Target, a carbohydrate kinase PfkB domain-containing protein from Phytophthora: MTQTRRHILVVGSVGAYIVVEVDRMPARGETLSASKSDTGNVYPGGKGDNQAATIAKLIGADHPTLTTKMACQFGNDNHGNMIKETLQSVGVDTSLSSQAKCSSGLAVVFVYPDGDNSIVIVSGANSA

Starting design, a 64-residue minibinder: FTMIIEYDDPDESEEVRALLAGLADFLLRNSSSMSLRELERIARAYLARADSRFGRRFRLHFFD

Structure prediction before any mutation:
């Protein structure tokens, strides 16, 4: 066979991102509604995930000669499963990745009307 | 960091897959204890030996 198949392997981080659109941060003890009813979704993120997903979408899942692969450690939780499945859904080969013993990293991103944001990182939210 | 390794593997060789899995595991496990420059140097040396050993071309790109 003379066909050359090229592989693009991305090695990097993945994590879960919760994006909540708000008019402002709540004061201590205050309860606020988000500015949009469809906010608060959990998205895959991280530099590695963003690169692998972008490459796979540009190539297309069924490209005859190019394969996108990802090597990372998925958390041992529902977020890790969601991130893995999302990568697979756009055609990323995850067979070189492994599952960590801890839960996924998490970031909660509050987005304001002017496009600015505040981020709370929940690194210690591991289920341990 | 993000590292991208481009390579040819027309047969989808288990040897190449195992080599890359081992390198990726090493890089991920040491990402917090080693500098990016050291990680890049090790990855390039590892892949250079792999090029010689398997007759394949690996191209590596490092991003902060």
């Amino acid at each position: 066979m003379t066909q050359t198949r090229r592989h693009i392997l991305v090695v990097g981080s993945v994590g879960a991102y919760i994006v909540v659109e708000v008019d402002r941060m709540p004061a201590r003890g205050e309860t606020l509604s988000a500015s949009k009813s469809d906010t608060g979704n959990v998205y895959p993120g991280g530099k590695g995930d963003n690169q692998a997903a972008t490459i796979a979408k540009l190539i297309g899942a069924d490209h005859p000669t190019l394969t996108t692969k990802m090597a990372c450690q998925f958390g041992n939780d529902n977020h890790g499963n969601m991130i893995k499945e999302t990568l697979q859904s756009v055609g990323v080969d995850t067979s070189l990745s492994s599952q960590a013993k801890c839960s996924s990293g998490l970031a909660v991103v509050f987005v304001y009307p002017d496009g600015d944001n505040s981020i709370v990182i929940v690194s210690g939210a591991n289920s341990a | 960091f993000t590292m991208i390794i481009e390579y040819d593997d027309p047969d989808e060789s288990e040897e190449v897959r195992a080599l890359l899995a081992g390198l990726a595991d090493f890089l991920l496990r040491n990402s917090s204890s080693m500098s990016l420059r050291e990680l890049e140097r090790i990855a390039r040396a590892y892949l250079a030996r792999a090029d010689s050993r398997f007759g394949r071309r690996f191209r590596l790109h490092f991003f902060d």

The binder's first strand pairs with a target strand, making backbone hydrogen bonds to target H7, L9 and V11. Its first helix rests against target L9, V11, C72 and L96, while target R6, K47, Q51 and K69 offer polar contacts. All structures and effects on binding here are computational predictions, not measurements. Each trial alters the incumbent, the best binder so far.

Trial 1: Does E6→Y/D64→Q gain or lose affinity compared with the starting design?

Prediction: Neither; affinity is about the same. In the binder's strand, E6 only grazes target R6, H7 and I8, whereas tyrosine lies against R6 and I8 and hydrogen-bonds to R6, to no evident benefit. Binder residue 64 keeps its backbone hydrogen bond to target K47. Neither substitution is kept.

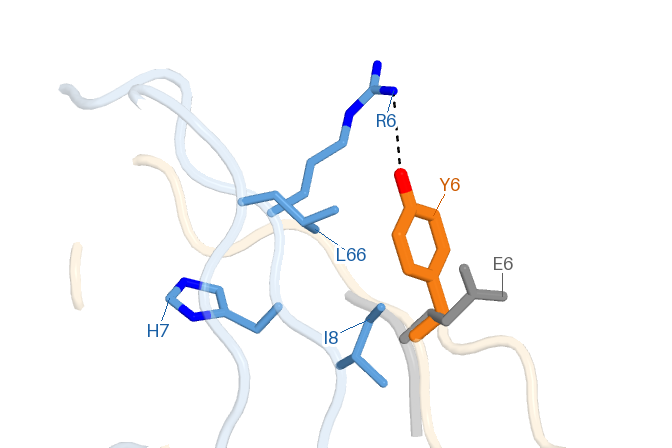
E6→Y, with the old side chain gray, the new one orange, and target R6, H7, I8 and L66 blue. The close-ups each come from a single predicted structure, whose polar contacts are dashed; the text counts only contacts that most of the models share.

Trial 2: How does E12→D compare with the incumbent in affinity?

Prediction: It outperforms the incumbent and replaces it. The binder's loop glutamate barely reaches target R5 and H7. The shorter aspartate sits against H7 and forms a salt bridge with target K69, while binder R17 gains one with target D93 and binder I4 meets target Q51. These gains probably outweigh bringing the aspartate near the like charge of D93.

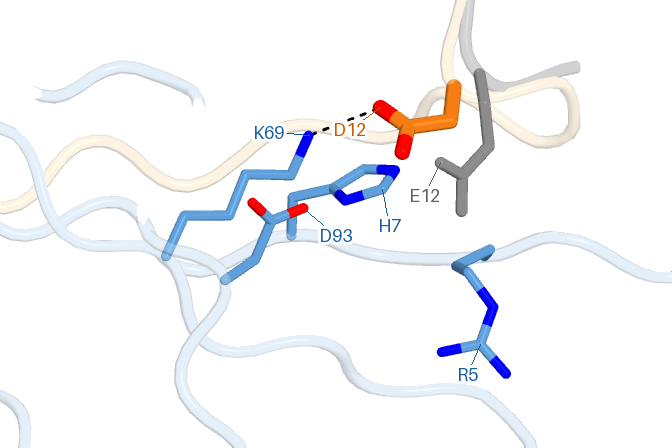
E12→D beside target R5, H7, K69 and D93.

Trial 3: What happens to binding with F1→G?

Prediction: It improves, and the substitution is carried forward. The binder's N-terminal phenylalanine leans on target V11, which glycine hardly touches, and binder I4 shifts from target Q51 to V10. Losing a contact does not itself explain a gain; perhaps a small, flexible terminus lets the strand settle better.

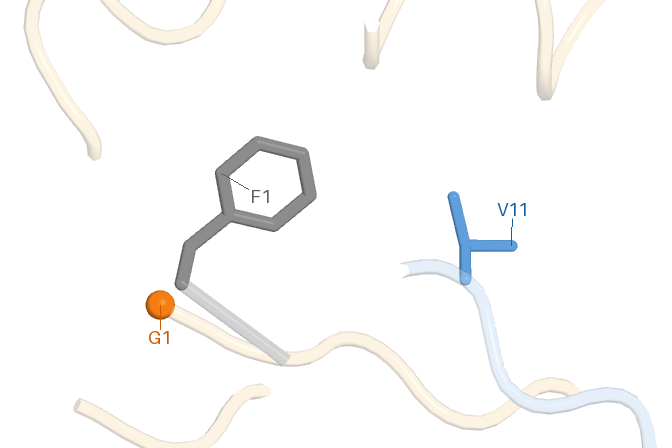
F1→G beside target V11.

Trial 4: True or false: relative to the incumbent, P10→E favors binding?

Prediction: False; it disfavors binding. The loop proline brushes target Q3 and R5, but glutamate finds no lasting partner. Neighboring binder D9 loses its backbone hydrogen bond to target H7, although some packing appears elsewhere. Proline, whose rigidity may shape this loop, stays.

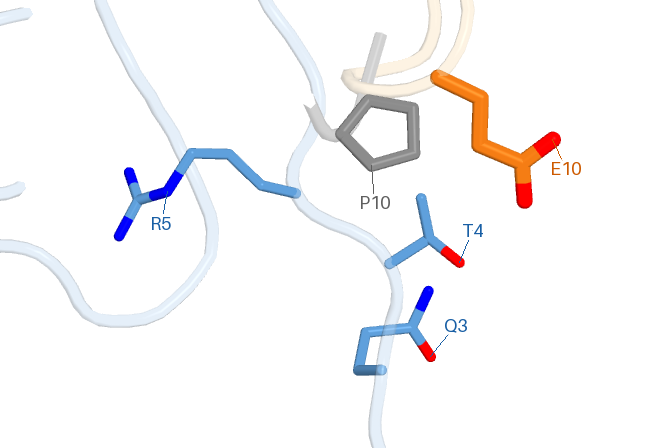
P10→E near target Q3, T4 and R5.

Trial 5: Where does I4→W/D9→E stand relative to the incumbent?

Prediction: Far behind. Binder I4, in the strand, contacts target V10; tryptophan also reaches target I8, Q51 and I55 and hydrogen-bonds to Q51. In the loop, E9 keeps the backbone pairing with target R5 but loses the bond to target H7. Either the ring's bulk or the altered loop could be responsible, and both are discarded.

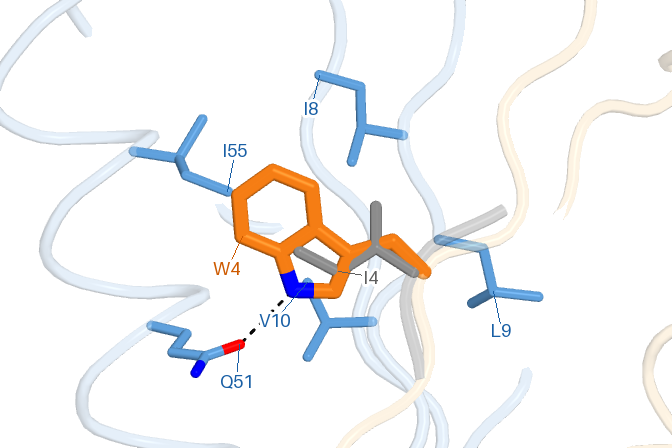
I4→W among target I8, L9, V10, Q51 and I55.

Trial 6: Does I5→S/P10→G gain or lose affinity?

Prediction: It loses a great deal, and the binder can no longer be placed reliably on the target. In the incumbent, strand residue I5 meets target L9 through both backbone bonding and packing, while P10 skims target Q3 and R5. Serine removes hydrophobic surface and glycine may loosen the loop, but their effects cannot be separated.

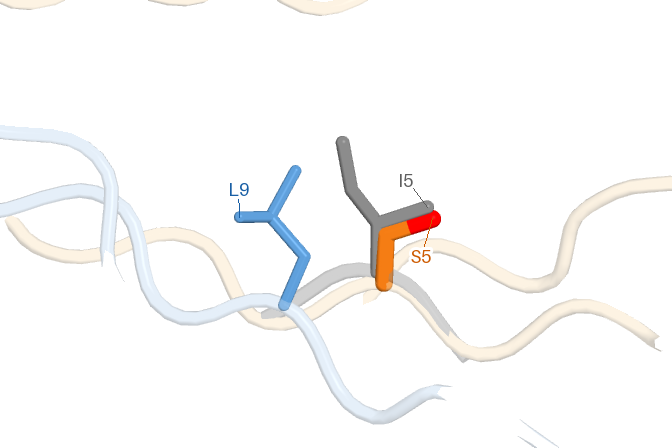
I5→S beside target L9.

Trial 7: How does L20→F/D64→Q compare with the incumbent?

Prediction: It falls far short. Phenylalanine in the binder's helix contacts target L9 as leucine does, and residue 64 still bonds to target K47. However, binder I4 loses its packing with target V10, and binder E6 its salt bridge with target R6. Since D64→Q is tolerated alongside E6→Y, suspicion falls on the larger ring, which may displace the strand.

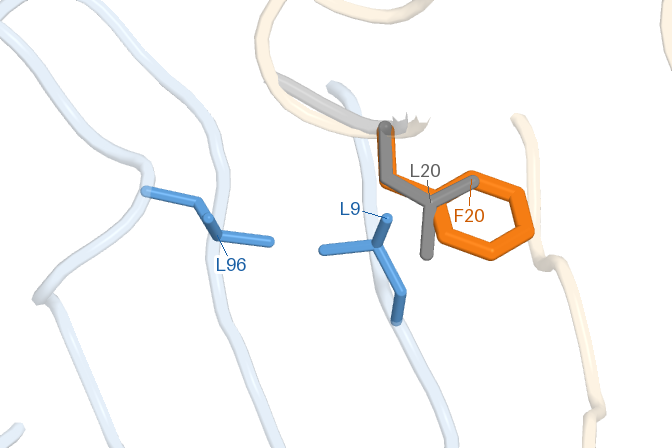
L20→F near target L9 and L96.

Trial 8: What happens to binding with Y7→K/L27→F?

Prediction: It gets much weaker, with no dependable bound arrangement. Binder Y7 pairs its backbone with target H7 and lies against that residue, while helix residue L27 lightly touches target V11. Lysine trades an aromatic ring for a positive charge near target K69, and phenylalanine may crowd the helix face. Either could do the damage.

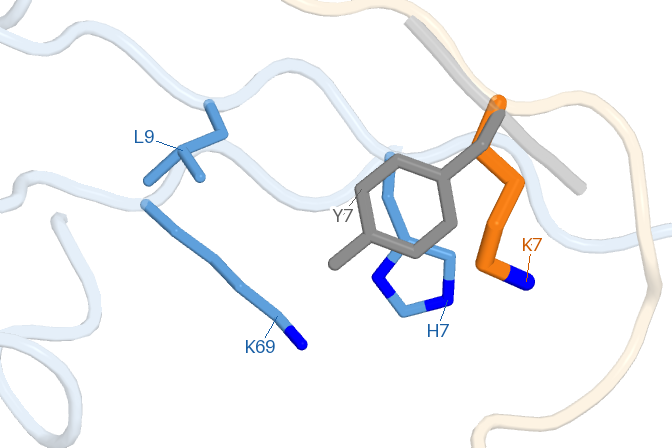
Y7→K with target H7, L9 and K69.

Trial 9: True or false: D8→P/S31→A favors binding over the incumbent?

Prediction: True, and both substitutions are carried forward. At the end of the binder's strand, D8 gives up a salt bridge with target R6 for proline's glancing contacts with target T4 through H7. Helix position 31 has no steady target contact before or after. The contacts do not explain the gain; proline may restrain the backbone, or alanine may stabilize the helix.

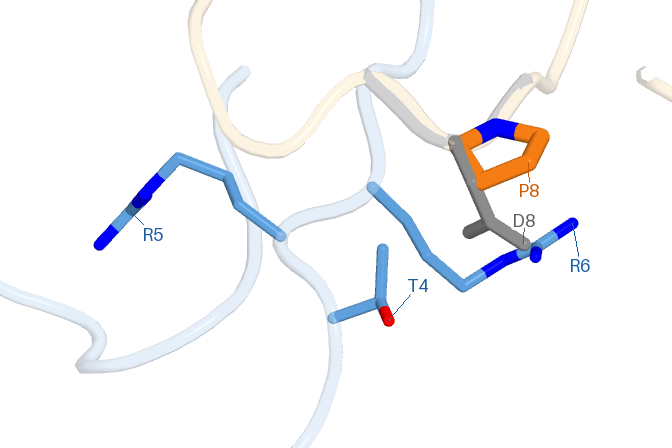
D8→P beside target T4, R5 and R6.

Trial 10: Where does T2→S/A24→G stand in binding the target?

Prediction: Far behind the incumbent. Strand residue T2 rests on target Q51 and helix residue A24 on target V11, and both contacts fade with the smaller replacements. A hydrogen bond gained between binder Y7 and target K69 does not rescue the variant. This pair alone cannot show which substitution matters.

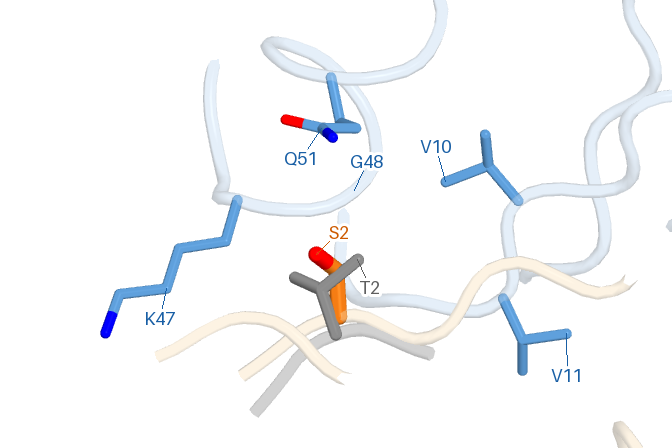
T2→S among target V10, V11, K47, G48 and Q51.

Trial 11: Does L28→W gain or lose affinity?

Prediction: It loses heavily. Leucine in the binder's helix covers target V11, G12 and C72. Tryptophan keeps G12 and C72 and reaches target S13, but leaves V11, and binder R17 loses its hydrogen bond to target S95. The large ring probably fits this patch poorly and shifts the helix.

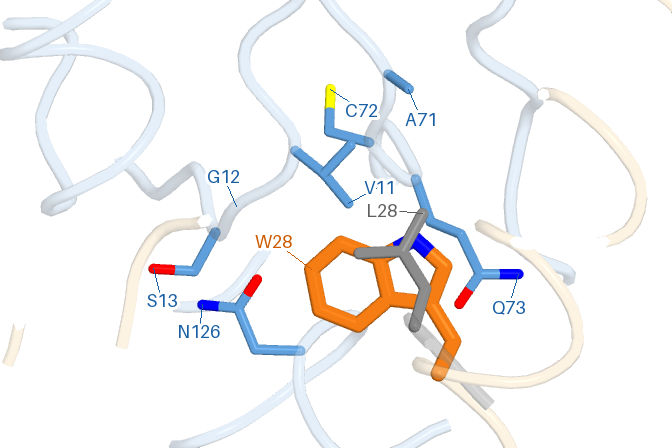
L28→W with nearby target residues including V11, G12, S13 and C72.

Trial 12: How does S32→R compare with the incumbent in affinity?

Prediction: It matches the incumbent closely and is not adopted. This helix serine has no steady partner on the target, whereas arginine reaches target S127 and hydrogen-bonds to its backbone. The cost of ordering a long, flexible side chain may cancel the benefit.

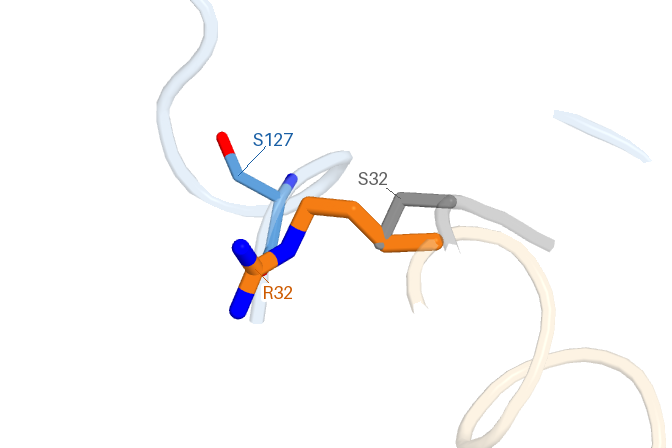
S32→R beside target S127.

Trial 13: What happens to binding with T2→S alone?

Prediction: It is roughly unchanged, so threonine stays. Serine exchanges packing against target Q51 for a hydrogen bond to it, and also contacts target K47. Either small hydroxyl side chain seems to serve, which points to A24→G as the likelier cause of the loss in trial 10.

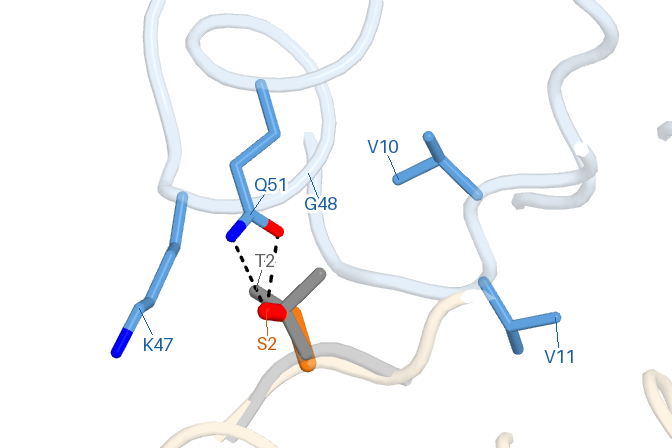
T2→S with target V10, V11, K47, G48 and Q51.

Trial 14: True or false: relative to the incumbent, E6→A/L28→Y favors binding?

Prediction: False; it strongly disfavors binding, and no trustworthy pose emerges. Alanine cannot make the salt bridge between binder E6 and target R6, and tyrosine puts a polar-tipped ring where leucine meets target V11, G12 and C72. The result agrees with L28→W in suggesting that large rings fit badly here, though E6→A may contribute.

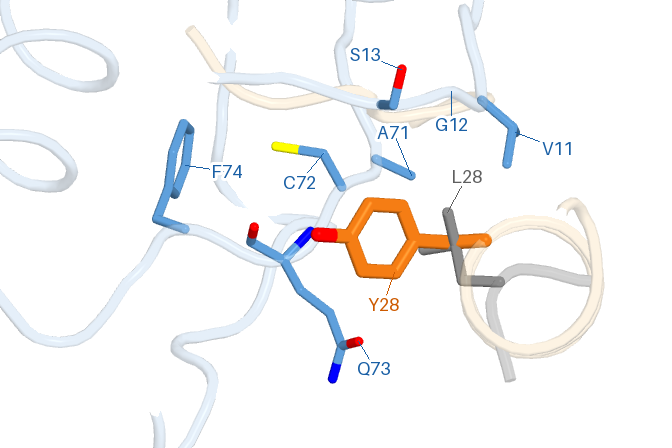
L28→Y laid onto the earlier design's pose, near target V11, G12, S13 and C72.

Trial 15: Where does A24→G alone stand relative to the incumbent?

Prediction: Far behind. Without alanine's methyl group, this helix position scarcely touches target V11, and binder R17 loses its hydrogen bond to target S95. Glycine probably costs both close packing and helix stability. This substitution is enough to account for the loss in trial 10.

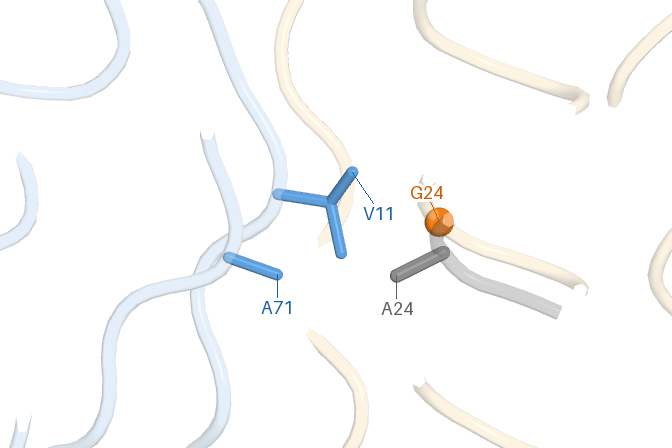
A24→G near target V11 and A71.

Trial 16: Does A24→G/L27→M gain or lose affinity?

Prediction: It loses much affinity. In the incumbent, both helix residues press against target V11, which glycine and methionine only brush. The flexible methionine evidently does not make up for the missing methyl group, although its own effect is not isolated.

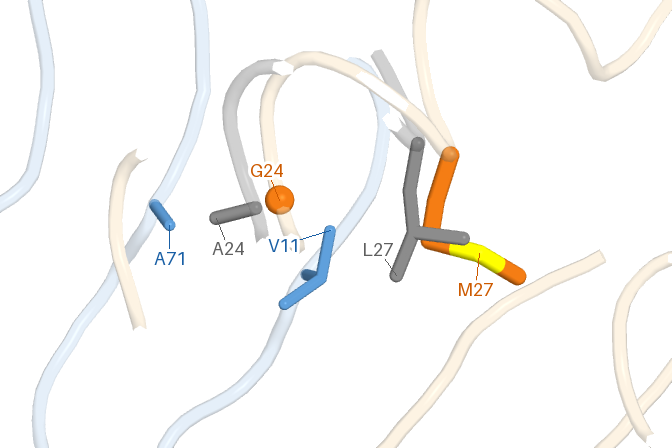
A24→G/L27→M near target V11 and A71.

The best design overall comes from trial 9, carries F1→G/D8→P/E12→D/S31→A, and is predicted to bind far better than the start, with a confidently modelled interface.

Final sequence: GTMIIEYPDPDDSEEVRALLAGLADFLLRNASSMSLRELERIARAYLARADSRFGRRFRLHFFD

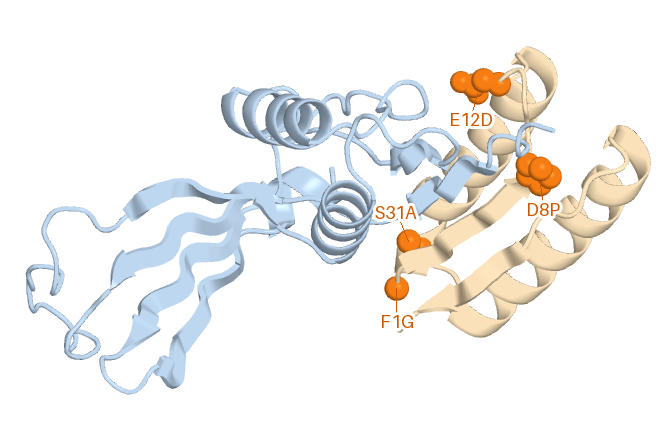
The final complex, with the target pale blue, the binder pale orange, and side chains that differ from the start as orange spheres.

What does this target want from a binder?

The predictions favor a strand and adjoining loop that pair with the target's backbone, joining binder M3, I5, Y7 and D9 to target V11, L9, H7 and R5. The favored strand has hydrophobic I4 and I5, an aromatic Y7, and threonine or serine at position 2. Beside it, the helix covers target L9, V11, G12 and C72 with aliphatic side chains: leucine at binder positions 20, 27 and 28, and alanine at 24. Single substitutions give the clearest support to A24 and L28.

Around this core, the predictions favor binder D12 facing target K69, glycine at position 1, proline at 10, and P8 together with A31. They argue against glycine at 24, large rings at 28 and glutamate at 10, and less certainly against rings at 4, 20 and 27, serine at 5 or lysine at 7, each tried only in a pair. Added contacts alone are a poor guide to predicted affinity.